The target, a TfoX C-terminal domain-containing protein from bacteria: MTELTSMTNIGAEMARKLRAVGIHSAEELMETGSKEAFFRLKTLYPQVCLVHLYTLEGAVQNVEFNSLSRDQKRDLRAFSDCLKGRTPPPPKAANPSENEDRL

The starting binder, a nanobody: QVQLVESGGGPVEAGGSLRLSCAASGRTSSIDFMAWFRQAPGKEREFLSVLSLKSGITSIADSVKGRFTMSRDPAKITVYLQMNGLKPEDTAVYYCAAFRLSDGSGIRSAEGYKDWGQGTQVTVSS

In silico complex, binder last:
Amino acid sequence: MTELTSMTNIGAEMARKLRAVGIHSAEELMETGSKEAFFRLKTLYPQVCLVHLYTLEGAVQNVEFNSLSRDQKRDLRAFSDCLKGRTPPPPKAANPSENEDRL
Amino acid sequence: QVQLVESGGGPVEAGGSLRLSCAASGRTSSIDFMAWFRQAPGKEREFLSVLSLKSGITSIADSVKGRFTMSRDPAKITVYLQMNGLKPEDTAVYYCAAFRLSDGSGIRSAEGYKDWGQGTQVTVSS
Repeated sequence: MTELTSMTNIGAEMARKLRAVGIHSAEELMETGSKEAFFRLKTLYPQVCLVHLYTLEGAVQNVEFNSLSRDQKRDLRAFSDCLKGRTPPPPKAANPSENEDRL
Repeated sequence: QVQLVESGGGPVEAGGSLRLSCAASGRTSSIDFMAWFRQAPGKEREFLSVLSLKSGITSIADSVKGRFTMSRDPAKITVYLQMNGLKPEDTAVYYCAAFRLSDGSGIRSAEGYKDWGQGTQVTVSS
């Protein structure tokens, strides 16, 4: 069993929250996947947001979350926005990379 | 090749309760979430709730929060929708649906679901 904090992008605070939702190791997070983990976290911790989903996917892929592809970030954003129950996002008019990289 | 079968619908008096069931069979190992939707006459399908099959954690639409509860049988791929305090505006066909993360991201949108049950009618009289 490998510690969660050994994963790229995963610090002590994220690791604590992951354990609270039943994910106790790097192997468990990889098996669970970023979207399921985010669903659990968002349900228990309403303050969890899109950056946390990027962080989780980066950890699963063993890359810094800023290295996720444009298509991956768009897909993850759609998942996060769907969970918020918001009005649909505005039509895409800008460079997607600028839209996703800074929070 | 997933089959979803809803049951438990029917007529009910306003203020009453119903419990819907949805049993999944076939190739269920790829299903990540199961959800309940409803469709009133002349309206689009409305998201009600979703449950993760891996964790049992649920998310409920604000419109029915406090009245509807989703749960599962941990021994099988069966989910339930407990509906309390029913009102005439709850009259609709209620649908069970199955979601795969491999298919996309829209777990609260009917368009994200490829596997649907036949629906069960709930009719709430005043």

The site was almost entirely helical. One stretch of the target supplied E31, T32, K35, E36, F39, R40 and T43, and another supplied D75, A78, F79 and C82, followed by L83 in a loop. The nanobody, numbered sequentially rather than by an antibody scheme, met the first stretch mainly with CDR2 and the second with CDR3, while its CDR1 residue F33 lay against target F39.

Nothing was tested at the bench, so all structures and binding effects here are computed predictions. Each round altered the reference, meaning the best design up to that point, and was compared with it.

Round 1 made K54N+I107M, and predicted affinity decreased sharply. In the starting design, binder K54 hydrogen-bonded to the backbone of target E31 and lay along E36, while binder I107 sat against the target's hydrophobic F39, F79 and L83. The variant could not be placed reliably on the target, and neither substitution could be blamed individually.

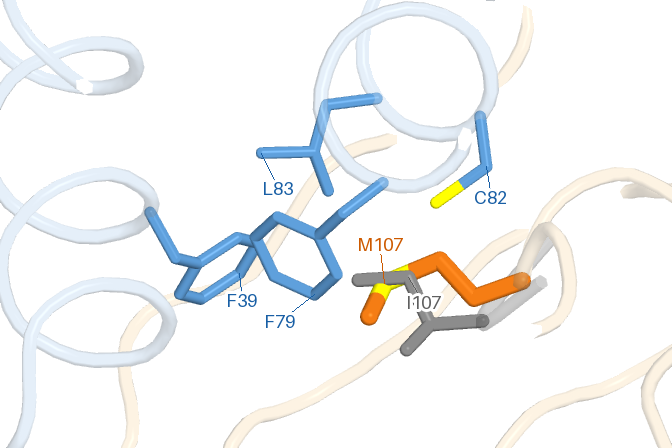
I107M beside target F39, F79, C82 and L83, with the old side chain in gray, the new one in orange and target residues in blue. Each close-up shows one of several predicted models, with close polar atoms joined by dashes; the description keeps to bonds found in a majority of the models.

S105R, in round 2, was computed to be highly unfavorable. Binder S105 had hydrogen-bonded to target K35 and to both the side chain and backbone of D75, close against A78 and F79. No dependable complex emerged with arginine. Although it might have paired with D75, it was probably too long for this space and would have brought positive charge near K35.

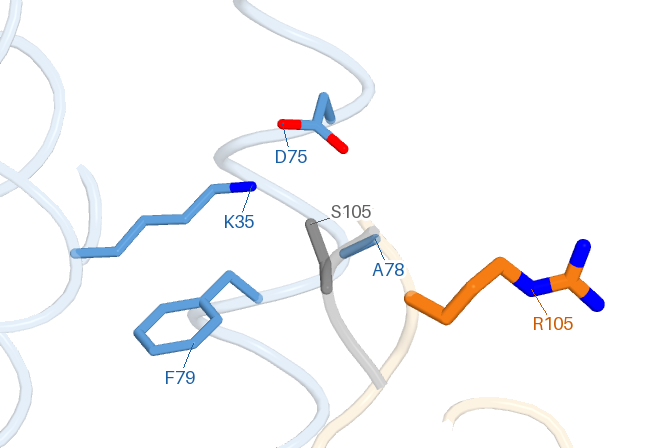
S105R overlaid on the earlier pose, with target K35, D75, A78 and F79.

Round 3 tried K54R, which was inferior by the score. The binder's arginine kept the hydrogen bond to the backbone of target E31 and the contact with E36, but its charge came close to target R40. Repulsion between the two likely explained the cost of this conservative swap.

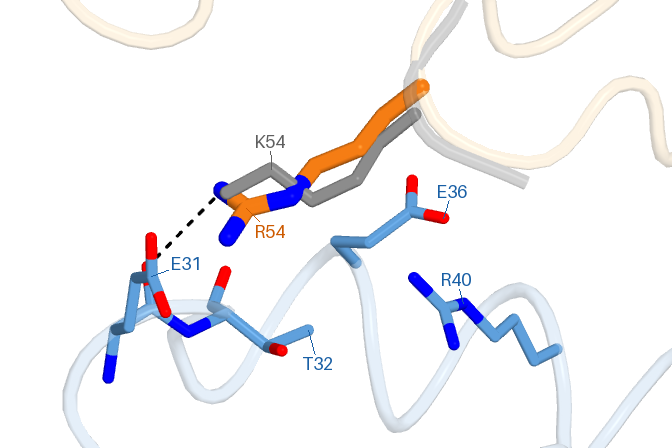
K54R with target E31, T32, E36 and R40.

With I57V+R108N in round 4, predicted affinity increased, and the pair entered the reference. Binder V57 touched target F39, R40 and T43, as isoleucine had. Binder N108 kept arginine's hydrogen bond to the backbone of target C82 and its packing there, but no longer reached L83. Shorter side chains thus held most of the same contacts, which did not explain the gain or show which substitution produced it.

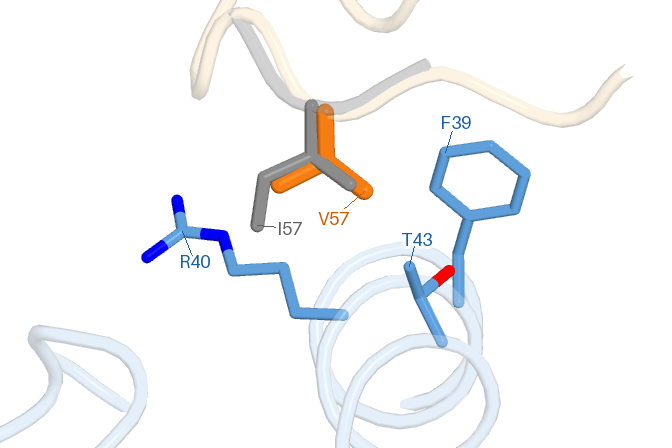
I57V with target F39, R40 and T43.

Round 5 introduced N108F, giving what was expected to be a much weaker binder. Binder N108 had bonded to the backbone of target C82, and its replacement left the binding mode uncertain. Arginine and asparagine both have side chains that donate hydrogen bonds, whereas phenylalanine does not, so this edge of the site may have preferred a polar partner.

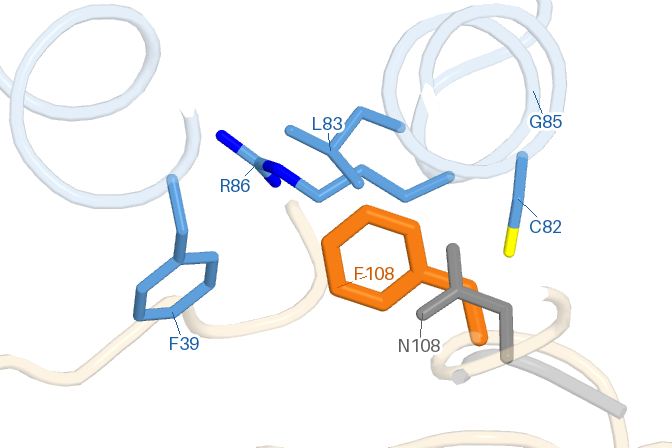
N108F near target F39, C82, L83, G85 and R86.

S52D followed in round 6 and was far inferior by the score. Binder S52 had hydrogen-bonded to target E36 while touching F39, and the variant yielded no trustworthy pose. A serine hydroxyl can donate a hydrogen bond to glutamate; aspartate would instead have set one negative charge against another.

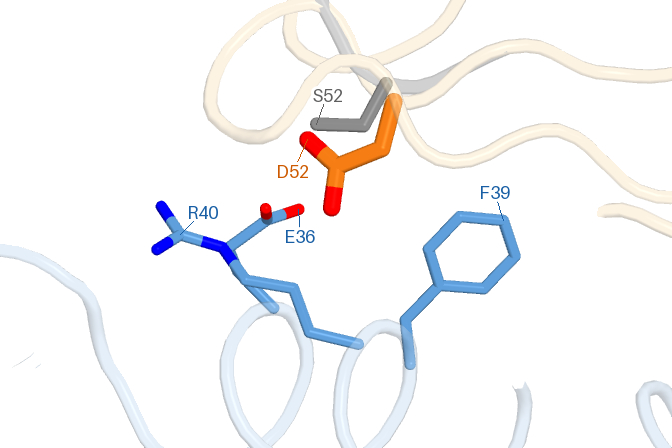
S52D superimposed on the earlier pose, with target E36, F39 and R40.

In round 7, S105G was computed to be favorable and was carried forward. The binder lost serine's hydrogen bonds to target K35 and D75, and glycine only grazed D75, A78 and F79. Binder L101 also lost touch with target F79. The contacts therefore did not account for the gain. Given the result with arginine, one possibility was that CDR3 needed little bulk or more backbone freedom here.

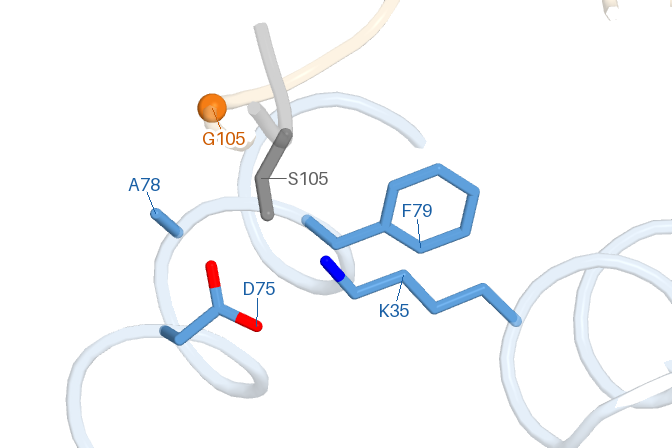
S105G with target K35, D75, A78 and F79.

Predicted affinity fell steeply with V50L in round 8. Binder V50 had rested against target F39, and with leucine no convincing arrangement of the two proteins was found. Both residues are hydrophobic, so the likely problem was fit: leucine is longer and branches farther from the backbone.

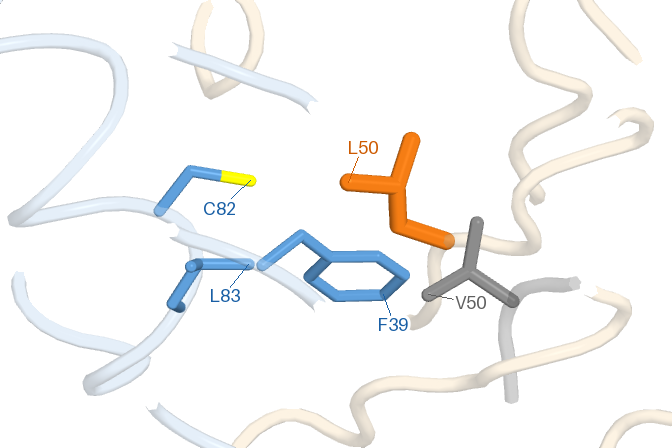
V50L near target F39, C82 and L83.

Round 9 made L101Y, and the result was expected to be a weaker binder. Binder L101 had lain along target K35. Tyrosine kept that contact, reached F79 and hydrogen-bonded to the backbone of E36, while binder F33 also gained contact with target F79. These additions left the decline unexplained, a reminder that a new contact need not repay the cost of accommodating a larger, more polar group.

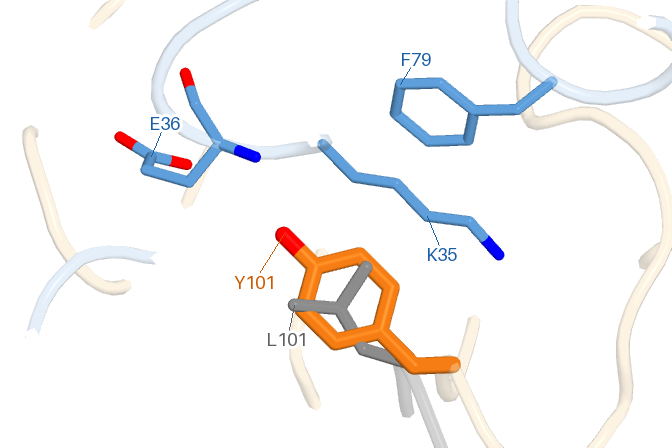
L101Y with target K35, E36 and F79.

S59F, in round 10, was computed to be unfavorable. Binder S59 had touched target F39, and phenylalanine extended that contact to L83 and G85. A ring beside hydrophobic residues seems a natural match, and the contacts offered no clear reason why it fared worse than serine.

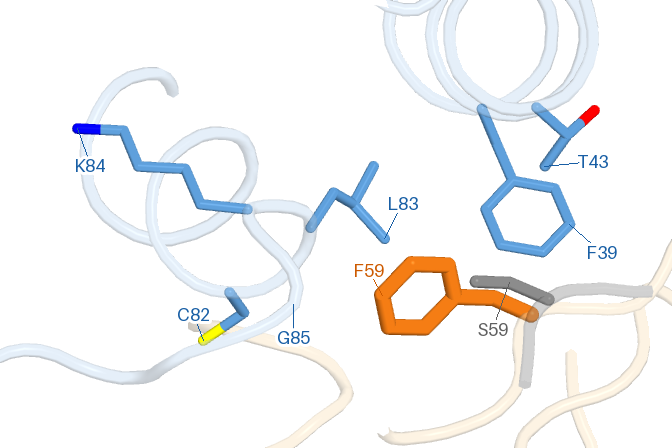
S59F among target F39, T43, C82, L83, K84 and G85.

T58N left predicted affinity essentially unchanged in round 11, and the reference stood. Either binder residue merely skimmed target F39 and T43. Elsewhere, binder F33, F99 and L101 gained contact with target F79, while binder I107 lost target L83 and binder N108 lost both its hydrogen bond and its packing with target C82. These gains and losses may have cancelled.

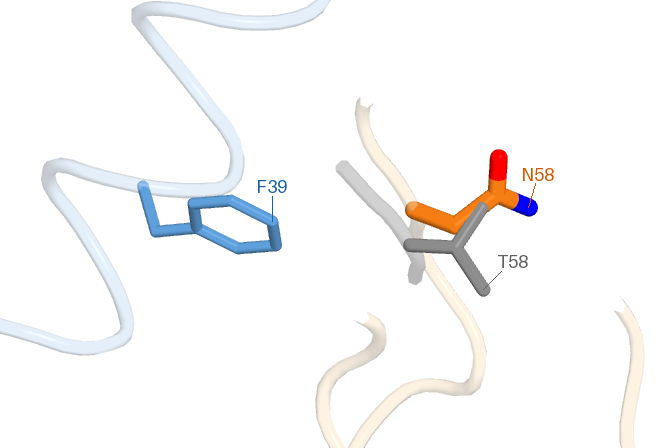
T58N near target F39.

Round 12 tried S59G, and predicted affinity decreased greatly. Glycine removed the side chain with which binder S59 had met target F39, and the pose became unreliable. Since phenylalanine had also done worse, the position seemed to suit a small side chain, perhaps because glycine both left a gap and loosened the backbone.

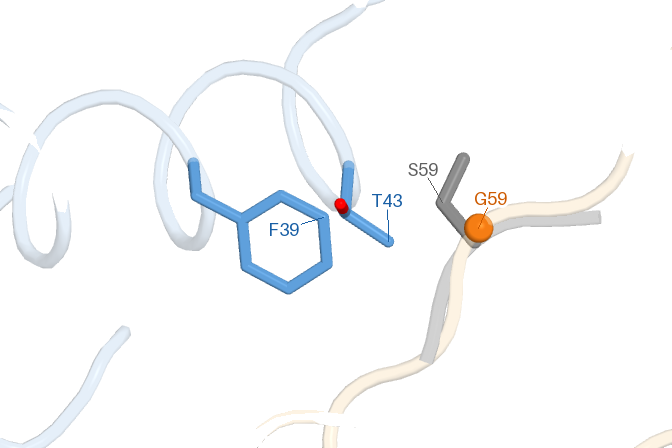
S59G with target F39 and T43.

S55N, in round 13, was markedly inferior by the score. Binder S55 had hydrogen-bonded to target E36 and sat against R40. Asparagine can also donate hydrogen bonds, yet no credible complex was obtained, suggesting that serine's short reach mattered as well as its polarity.

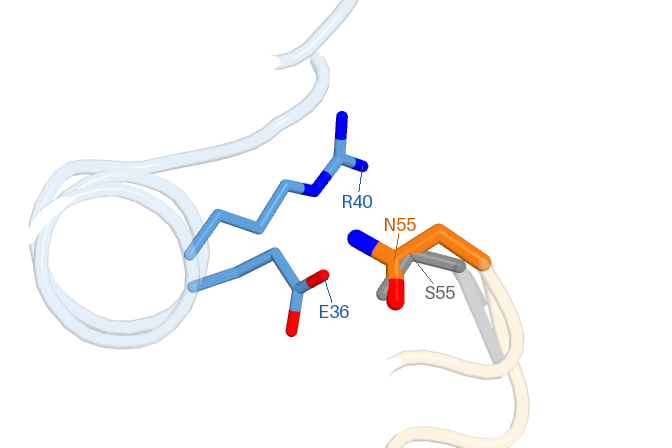
S55N placed on the earlier pose, with target E36 and R40.

Round 14 combined S55Y+S59I into what was expected to be a far weaker binder. It replaced the binder serine that bonded to target E36 and the one that touched target F39, and its position on the target was left unresolved. Added bulk was a plausible cause at either place, though the pair could not separate them.

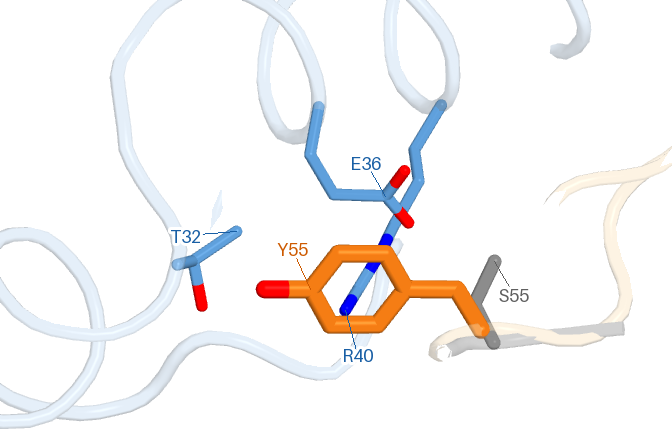
S55Y overlaid on the earlier pose, with target T32, E36 and R40.

L101W+G105K was computed to be strongly unfavorable in round 15. Binder L101 had leaned on target K35, and binder G105 had only brushed target D75, A78 and F79. The variant had no well-defined binding mode. Both substitutions added bulk where larger residues had already done poorly, so either or both could have crowded this part of the site.

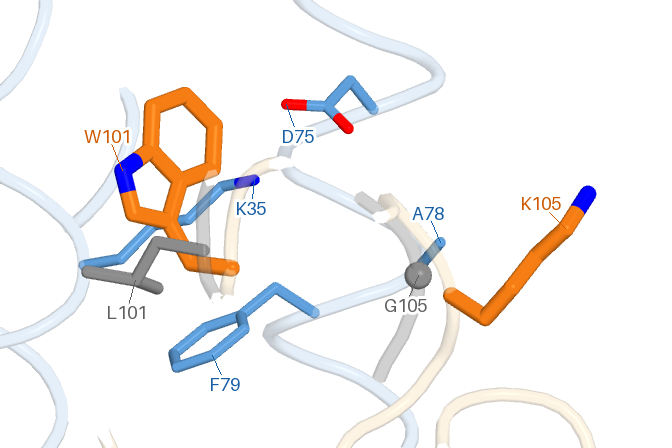
L101W+G105K superimposed on the earlier pose, with target K35, D75, A78 and F79.

In round 16, I107F was superior by the score and joined the reference. The binder's phenylalanine kept isoleucine's contacts with target F39, F79 and L83 and added C82. Binder F33 and L101 gained contact with target F79, and the backbone of binder G105 hydrogen-bonded to target D75, although binder N108 lost its hydrogen bond to target C82. The ring probably filled this aromatic, hydrophobic patch more completely.

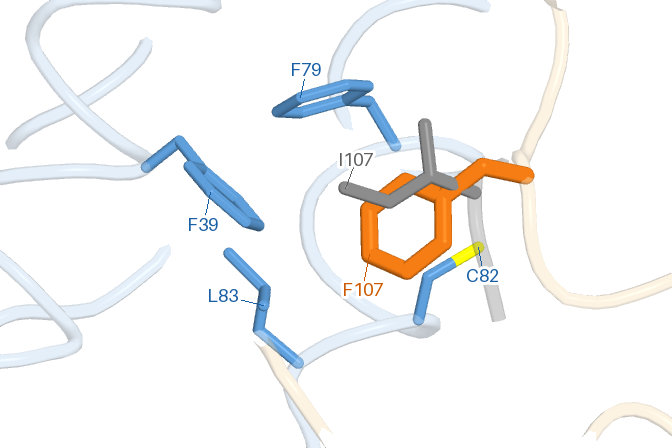
I107F with target F39, F79, C82 and L83.

Round 17 paired S52R+L101Y, and predicted affinity decreased by a wide margin. Binder R52 replaced serine's hydrogen bond to target E36 with a salt bridge and touched F79 as well as F39. Binder Y101, where leucine had met target K35 and F79, hydrogen-bonded to K35 and D75 and lay against D75, A78, F79 and C82.

The whole pose had shifted, however. Binder F33 and F99 now touched target C82, and binder F107 made a backbone-to-backbone hydrogen bond with it, but binder V50 left target F39, and binder K54 lost target E31 and E36. The new bonds apparently did not compensate for dislodging CDR2. L101Y alone had been unfavorable in an earlier reference, but the share due to each substitution here was unknown.

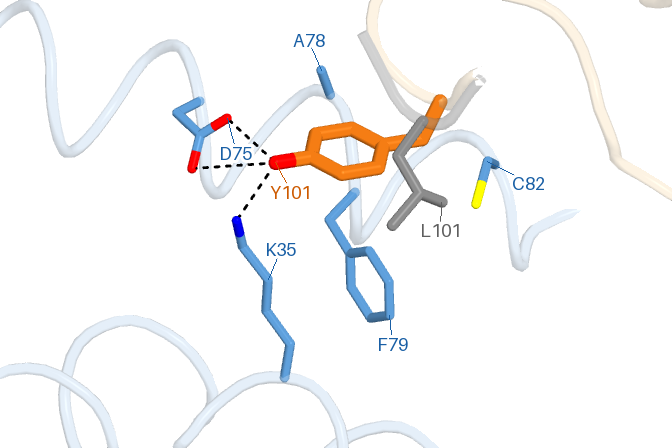
L101Y with the old binder laid onto the new pose, showing target K35, D75, A78, F79 and C82.

V50R+G104H, in round 18, was computed to be very unfavorable. Binder V50 had contacted target F39, while binder G104 had scarcely reached target K35 and D75. No reliable pose remained. A long, charged residue beside F39 was a plausible cause, consistent with the poor result for leucine, but the histidine could also have contributed.

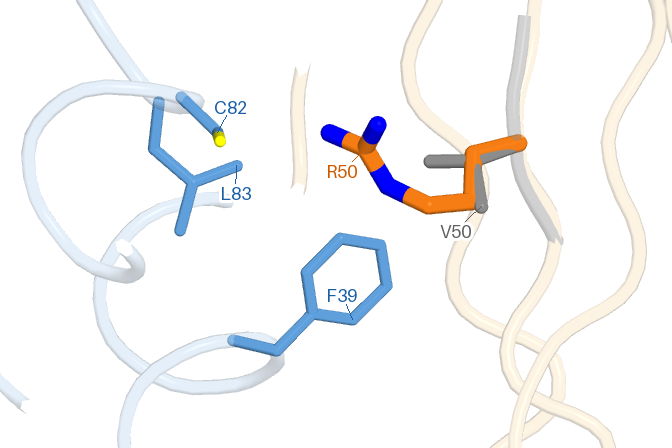
V50R set onto the earlier pose, with target F39, C82 and L83.

The best design overall came from round 16 and carried I57V+S105G+I107F+R108N. Its interface was modelled with confidence, and it was expected to be a much stronger binder than the starting design.

Its sequence: QVQLVESGGGPVEAGGSLRLSCAASGRTSSIDFMAWFRQAPGKEREFLSVLSLKSGVTSIADSVKGRFTMSRDPAKITVYLQMNGLKPEDTAVYYCAAFRLSDGGGFNSAEGYKDWGQGTQVTVSS

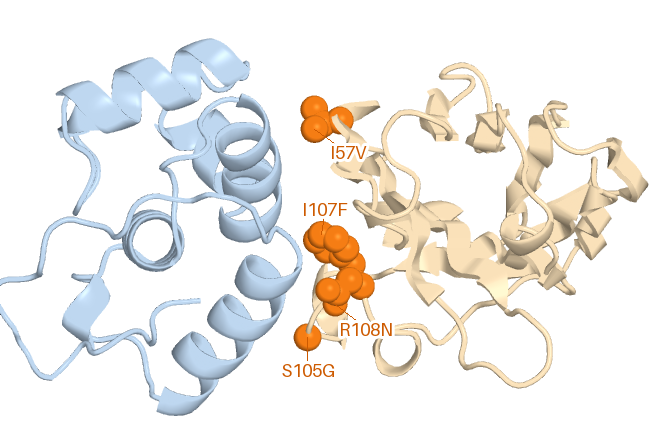
The whole final complex, with the target in pale blue, the binder in pale orange and side chains that differ from the start as orange spheres.

The predictions favored a binder that covered the target's hydrophobic patch of F39, F79, C82 and L83. An aromatic residue at binder position 107 reached all of these, supported by binder F33 against target F39 and F79, and by the aliphatic binder L101 against target K35 and F79. Around target F39, compact binder side chains served best: valine at 50 and 57, and serine at 59.

At the polar rim, the predictions favored small hydroxyl donors at binder positions 52 and 55 for target E36, and lysine at 54 for the backbone of target E31. Glycine was preferred at binder 105, where the backbone itself bonded to target D75, and a polar residue such as asparagine suited binder 108 beside target C82.

They argued against negative charge facing target E36 and arginine reaching toward target R40. They also disfavored extra bulk at binder positions 50, 55, 59, 101 and 105, glycine at 59 and phenylalanine at 108. Added contacts alone were a poor guide, since the only enlargement that increased predicted affinity was the one directed into the hydrophobic patch from binder position 107.